Biochemist: The target is a bacterial bacilliredoxin of the BrxA/BrxB family: MYPEEMTKPMRLELVESGVTELVTAADVARELDNAKGTAVVLINSVCGCAAGAARPGYLMAKEALEAQPDRWLTAFAGVHKEAVDAVRARVPAPPSSPCIVLFKDGKPVTMMHRSDIEVRNAQGVAGVLEAMFREFCRVEAKS

The starting binder is a nanobody: EVQLVESGGGLVQAGGSLRLSCVASGITIRHHEMAWYRQPPGNERDWVATIDPSGTLYADSVKGRFTVSRDNAKNTLYLQMNSLEPEDTATYYCWDFDLEIWGQGTLVTVSS

Predicted complex (target, then binder):
Amino acid sequence: MYPEEMTKPMRLELVESGVTELVTAADVARELDNAKGTAVVLINSVCGCAAGAARPGYLMAKEALEAQPDRWLTAFAGVHKEAVDAVRARVPAPPSSPCIVLFKDGKPVTMMHRSDIEVRNAQGVAGVLEAMFREFCRVEAKS
Amino acid sequence: EVQLVESGGGLVQAGGSLRLSCVASGITIRHHEMAWYRQPPGNERDWVATIDPSGTLYADSVKGRFTVSRDNAKNTLYLQMNSLEPEDTATYYCWDFDLEIWGQGTLVTVSS
């Protein structure tokens, strides 16, 4: 696995912005199984397209989009193996990192694979997330 | 069957160089996140270097001495190791983050 200190800034980039970090298989089961509503999961990575597009695009979407999932989640490929494996077990697609998967009522409904992310900048990633959220998620009410 | 097979290890004197190869079969690795790890005798596997379509990343202990690269036509990952030190003695493994598989390893011994 990757050294803790190497990945810490990449993990904190998301956690400090209010994204919930999944560490164990139990964390994944709690957040995804029998869960009502929507959850988006970013499989985080040291990859350059994670740094340049996936993480900043994810946060851009979280900060700005009107339609939003109920929960924002992440697990780090090469660090949180148990959680990453558990997320991947629930997705009927080849493993990918980075990737972003949207779950509705405990089922995967759409995703961005690494090949979808690596051809875009952060703004482009946020745009794809906007389309996903408009289709499957509620517009957030100001409260 | 998908496999990663390392080769190119051997005995080398300190200050010398080696190039390791990791040949992938059964799958194309062109766009994969790939890494080299090493396991010193009696120790855990340590990360050495990573390559993906966006670039490369190195452990501090090897930066400036080791270079990871990829030949897509040969479906092969390389590790060029220069200025080798006795502390670089280890079994070297390639790892594919997309497939989550290891190679079998190749032994590098650096003598003083």
């Amino acid at each position: 696995m990757y050294p803790e200190e190497m990945t810490k800034p990449m993990r904190l980039e998301l956690v400090e912005s209010g994204v919930t970090e999944l560490v164990t298989a139990a964390d994944v089961a709690r957040e995804l199984d029998n869960a009502k509503g929507t959850a988006v999961v970013l499989i985080n990575s040291v990859c350059g397209c994670a740094a340049g597009a996936a993480r900043p695009g994810y946060l851009m979407a979280k900060e700005a989009l009107e339609a939003q999932p109920d929960r924002w989640l992440t697990a780090f490929a090469g660090v949180h193996k148990e959680a990453v494996d558990a997320v991947r077990a629930r997705v009927p697609a080849p493993p990918s990192s980075p990737c972003i998967v949207l779950f509705k009522d405990g089922k995967p409904v759409t995703m961005m694979h690494r090949s979808d992310i690596e051809v875009r900048n952060a703004q482009g990633v946020a745009g794809v997330l906007e389309a996903m959220f408009r289709e499957f998620c509620r517009v957030e009410a100001k409260s | 069957e998908v496999q990663l097979v390392e080769s190119g290890g051997g005995l080398v004197q300190a200050g010398g160089s080696l190039r390791l190869s990791c040949v992938a079969s059964g799958i194309t690795i062109r766009h994969h996140e790939m890494a080299w790890y090493r396991q010193p005798p009696g120790n855990e596997r340590d990360w050495v270097a990573t390559i993906d379509p966006s670039g490369t990343l190195y452990a501090d202990s090897v930066k400036g001495r080791f270079t990871v690269s990829r030949d897509n036509a040969k479906n092969t990952l390389y590790l060029q190791m220069n200025s080798l030190e006795p502390e670089d003695t280890a079994t070297y493994y390639c790892w594919d983050f997309d497939l989550e598989i290891w190679g079998q390893g190749t032994l590098v011994t650096v003598s003083s």

Structural biologist: All the structures and binding effects we discuss are computed predictions, and none is measured.

Biochemist: Numbering each chain sequentially, the first substitution in the binder is Asp98Tyr, where the CDR3 aspartate forms a salt bridge with target Arg114. Is the variant predicted to bind more tightly or loosely than the start, our reference?

Structural biologist: More loosely. Its binding pose is uncertain, so either the lost charge or the added bulk could be responsible.

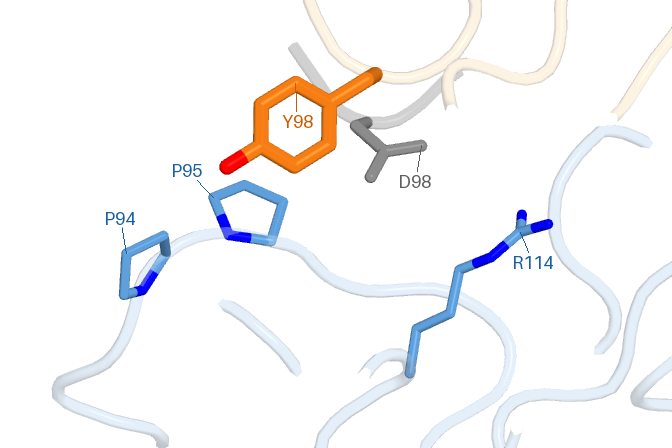
Asp98Tyr, with the old side chain in gray, the new one in orange, and target Pro94, Pro95 and Arg114 in blue. In every panel, a dashed line is a polar contact in that particular model; some don't hold up in repeat predictions, and the text doesn't count them.

Biochemist: Binder Asp52, in CDR2, rests against target Cys47 and hydrogen-bonds to the Gly48 backbone. Is Asp52His predicted to be the better binder?

Structural biologist: No, comparable, so the reference stands. The histidine cannot be placed reliably enough to say why.

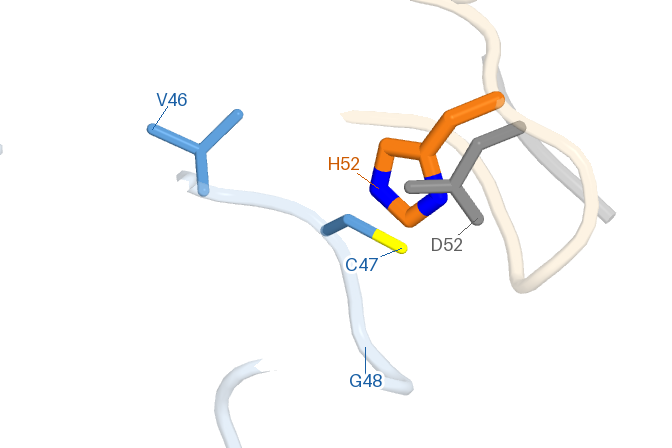
Asp52His beside target Val46, Cys47 and Gly48.

Biochemist: Leu57, also in CDR2, touches target Met6. Is binding lost with Leu57Glu?

Structural biologist: Yes, predicted binding declines. No dependable pose emerges, but a carboxylate would probably be a poor partner for a nonpolar methionine.

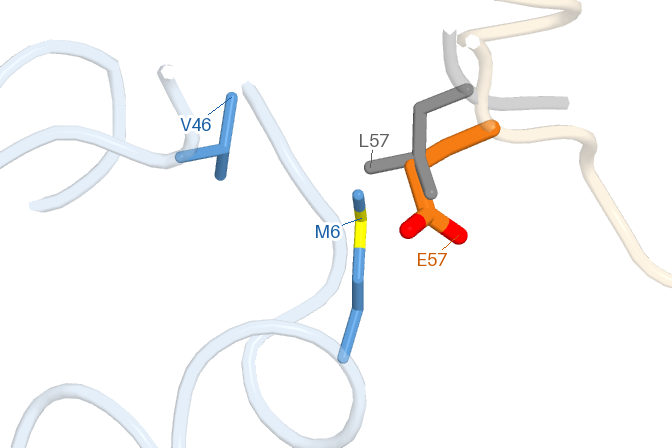
Leu57Glu with target Met6 and Val46.

Biochemist: Binder Ser54, in CDR2, contacts target Gly48 and hydrogen-bonds to the Cys49 backbone. Would you estimate that Ser54Tyr improves, impairs or maintains binding?

Structural biologist: It is predicted to maintain it, and serine stays. Where the ring would sit is unresolved.

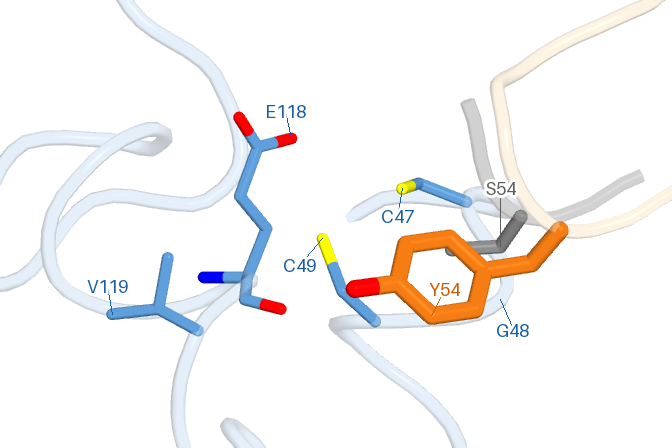
Ser54Tyr with target Cys47, Gly48, Cys49, Glu118 and Val119.

Biochemist: Back at the leucine against target Met6, does Leu57Trp make this a better binder?

Structural biologist: No, a worse one, by prediction. The geometry is unclear, though the broad indole may fit poorly. A larger hydrophobic surface alone does not seem to help.

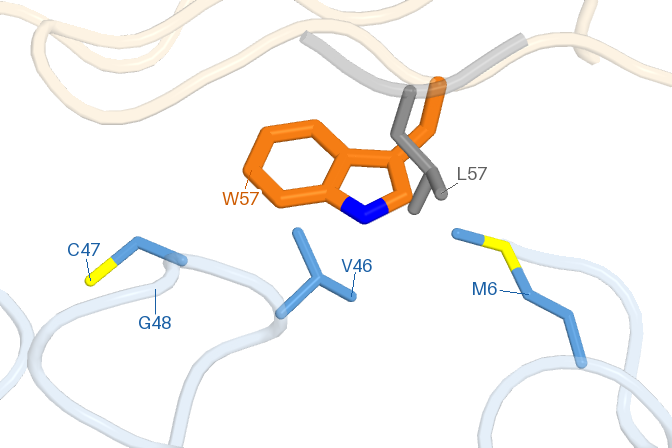
Leu57Trp near target Met6, Val46, Cys47 and Gly48.

Biochemist: Glu100 in CDR3 forms a salt bridge with target Arg88 but lies near the like charge of target Asp85. Is Glu100Tyr tighter or looser than the reference?

Structural biologist: Looser in the predictions, with no trustworthy pose. Giving up the acid's attraction to basic residues may cost more than relieving the repulsion gains.

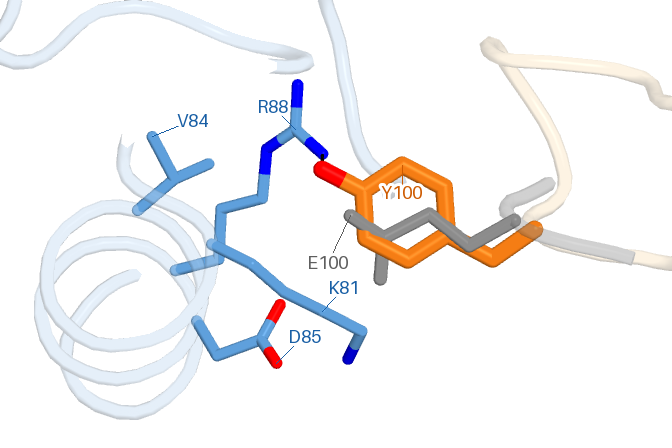
Glu100Tyr with target Lys81, Val84, Asp85 and Arg88.

Biochemist: Ser54Thr adds a methyl group to the serine contacting target Gly48 and Cys49. Is it predicted to be better?

Structural biologist: No, about equal, so it is not kept. Threonine touches Gly48 and hydrogen-bonds to that residue's backbone instead of to Cys49, apparently an even trade.

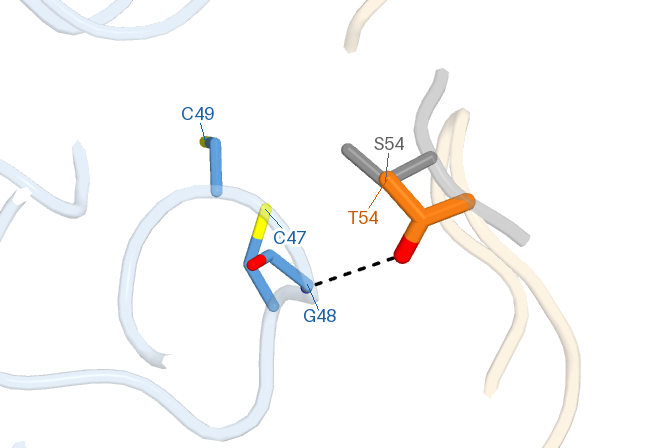
Ser54Thr beside target Cys47, Gly48 and Cys49.

Biochemist: Asp98Phe again replaces the partner of target Arg114. Is binding lost?

Structural biologist: Yes, computed binding falls. The pose is doubtful, but both aromatic residues have now fared poorly here, suggesting that tyrosine's hydroxyl is not the problem.

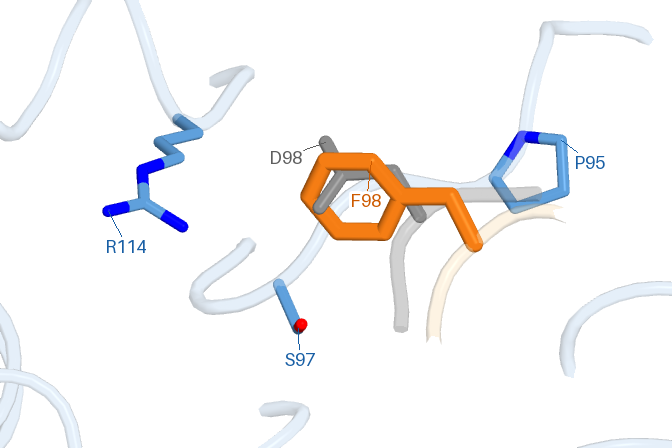
Asp98Phe with target Pro95, Ser97 and Arg114.

Biochemist: Glu33 in CDR1 hydrogen-bonds to target Tyr2 and Ser45, while binder Glu100 pairs with target Arg88. What is your estimate for Glu33Gln + Glu100Leu?

Structural biologist: The pair is expected to impair binding. Two negative charges disappear together and no reliable complex emerges, so I cannot assign the loss to either.

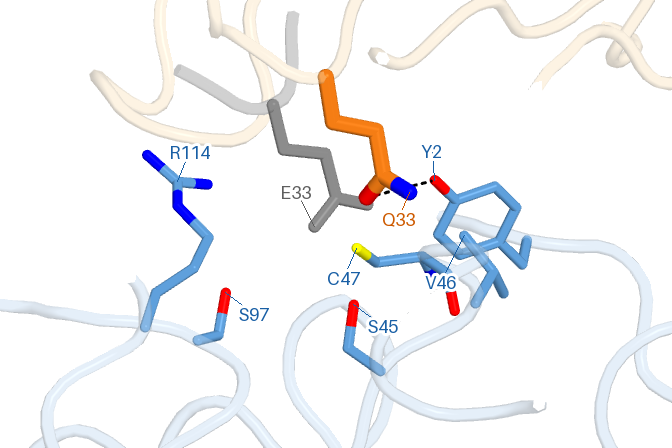
Glu33Gln with target Tyr2, Ser45, Val46, Cys47, Ser97 and Arg114.

Biochemist: Asp52Glu lengthens the acid that meets target Cys47 and Gly48. Does that make a better binder?

Structural biologist: Yes, it is predicted to, and this becomes the reference. Glutamate keeps both contacts. Elsewhere, framework Tyr37 gains a hydrogen bond to the backbone of target Met1, and binder Ser54 stops packing against Gly48. The extra methylene may let the nanobody settle differently while holding the same backbone site.

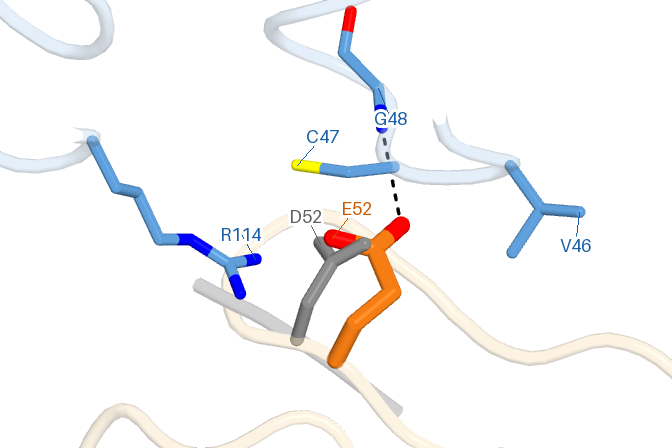
Asp52Glu with target Val46, Cys47, Gly48 and Arg114.

Biochemist: In this reference, CDR2 Thr50 touches and hydrogen-bonds to target Tyr2, and binder Leu57 lies against target Met6 and Val46. Is Thr50Lys + Leu57Tyr tighter or looser?

Structural biologist: Far looser, the prediction says, and without a convincing pose. A long, charged lysine might disrupt the close fit around Tyr2, but this round does not separate the substitutions.

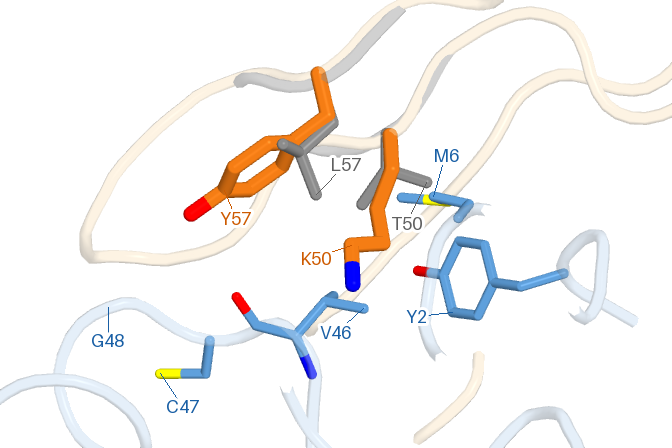
Thr50Lys + Leu57Tyr laid onto the earlier design's pose, with target Tyr2, Met6, Val46, Cys47 and Gly48.

Biochemist: Binder Ser54 now hydrogen-bonds to the backbone of target Gly48. With Glu52 in place, is Ser54Tyr predicted to be the better binder?

Structural biologist: Yes, predicted better, and it is carried forward. The ring lies across target Cys47, Gly48 and Cys49 and reaches Glu118, to which it also hydrogen-bonds. That broader contact probably outweighs two losses: binder Leu57 leaves Met6, and binder Glu100 loses its bridge to Arg88. The same substitution is neutral alongside Asp52, so its value appears to depend on that neighbor.

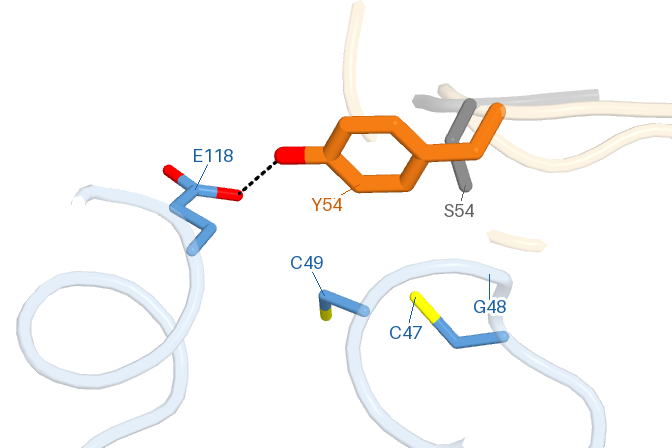
Ser54Tyr with target Cys47, Gly48, Cys49 and Glu118.

Biochemist: Asp98Asn neutralizes the residue bridging to target Arg114. Is binding lost?

Structural biologist: No, predicted binding is preserved, though the reference keeps aspartate. Asparagine makes no persistent target contact, while binder Pro53 comes up against Arg114. Since the salt bridge seems dispensable here, the earlier aromatic substitutions probably suffer more from their size than from the missing charge.

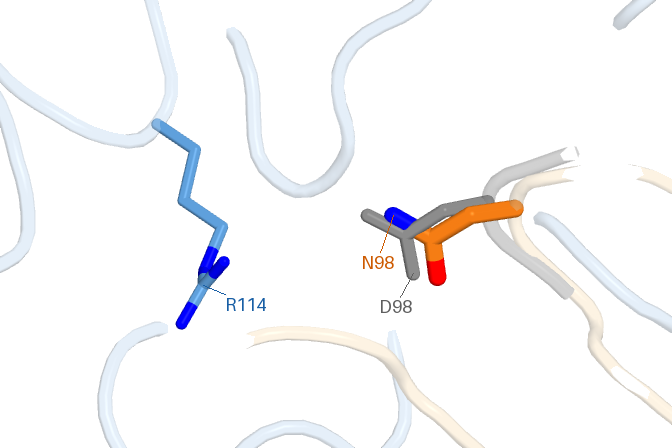
Asp98Asn and target Arg114.

Biochemist: Binder Leu57 now touches target Val46, and Phe97 in CDR3 sits against target Tyr2 and Gly78. Does Leu57Ile + Phe97Asp improve, impair or maintain binding?

Structural biologist: It is predicted to impair it severely. Isoleucine retains the Val46 contact, whereas aspartate trades the ring's packing for a hydrogen bond to target Ser97. Losing that packing is the likelier cause, although neither substitution is tested alone.

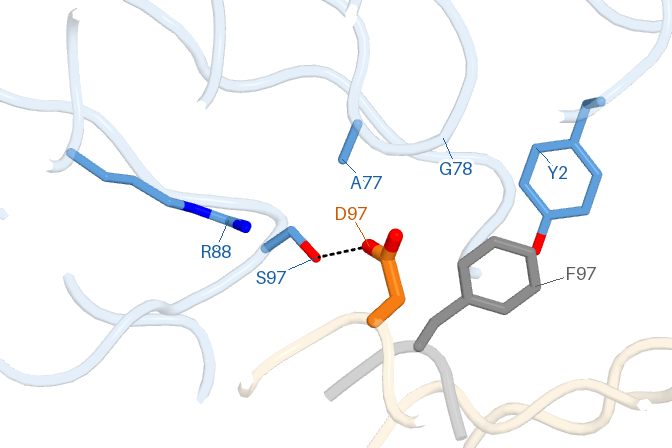
Phe97Asp with target Tyr2, Ala77, Gly78, Arg88 and Ser97.

Biochemist: Glu33Ile + Phe97Leu changes the glutamate bonded to target Tyr2 and the ring against Tyr2 and Gly78. Does it make a better binder?

Structural biologist: No, a far worse one in the predictions, and its placement is uncertain. Isoleucine's side chain cannot hydrogen-bond and leucine lacks a flat aromatic face, so the pair may weaken the hold on Tyr2 in two ways.

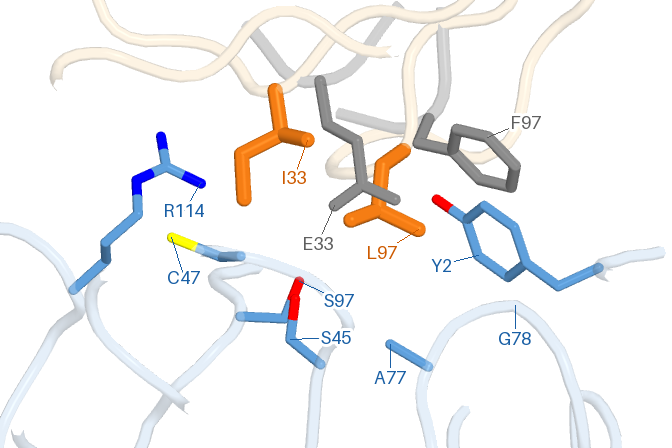
Glu33Ile + Phe97Leu with target residues including Tyr2, Ser45, Cys47 and Gly78.

Biochemist: Leu57Tyr + Leu99Ser replaces the leucine on target Val46 and a CDR3 leucine with no lasting target contact. Is it tighter or looser than the reference?

Structural biologist: Tighter, as modelled, and both substitutions are kept. Tyr57 rests on target Met6 and hydrogen-bonds to the Val46 backbone, while Ser99 makes no consistent contact. Binder Glu33 now touches target Val46, binder Trp95 meets target Lys81, and the backbone of binder Phe97 bonds to target Arg88. In exchange, Tyr37 loses its bond to target Met1, and Tyr54 lets go of target Glu118.

Tyrosine may suit position 57 because it offers both a ring and a well-placed hydroxyl, unlike glutamate or tryptophan, but Ser99 could also contribute. The result also casts suspicion on lysine in the earlier Thr50Lys + Leu57Tyr pair.

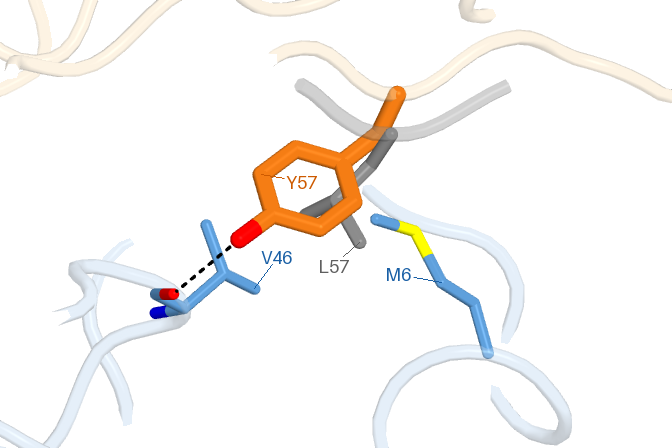
Leu57Tyr with target Met6 and Val46.

Biochemist: Which design comes out best overall?

Structural biologist: The one carrying Asp52Glu + Ser54Tyr + Leu57Tyr + Leu99Ser: EVQLVESGGGLVQAGGSLRLSCVASGITIRHHEMAWYRQPPGNERDWVATIEPYGTYYADSVKGRFTVSRDNAKNTLYLQMNSLEPEDTATYYCWDFDSEIWGQGTLVTVSS

It is predicted to bind far better than the start, with moderate confidence in the modelled interface.

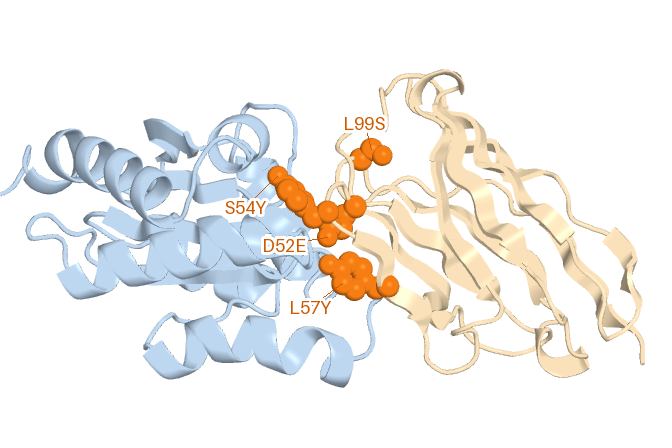
The final complex, with the target pale blue, the binder pale orange, and side chains that differ from the start as orange spheres.

Biochemist: So what does this target want from a binder?

Structural biologist: The predictions favor surrounding target Tyr2 with aromatic packing from binder Trp47 and Phe97, plus hydrogen bonds from Glu33 and Thr50. Along target Val46 to Cys49, they favor CDR2 side chains that cover the surface or reach its backbone: glutamate at 52, tyrosine at 54 alongside it, and tyrosine at 57, which also covers target Met6 and is favored together with serine at 99.

In CDR3 they favor a small polar residue at 98 and an acid at 100, facing the target's basic residues. In the final model, Asp98 pairs with target Arg88 and Arg114, and Glu100 with target Lys81.

They argue against aromatics at 98, tyrosine at 100, and glutamate or tryptophan at 57. The largest predicted losses all come from double substitutions that replace Thr50 or Phe97, so the binder residues around target Tyr2 are best left intact.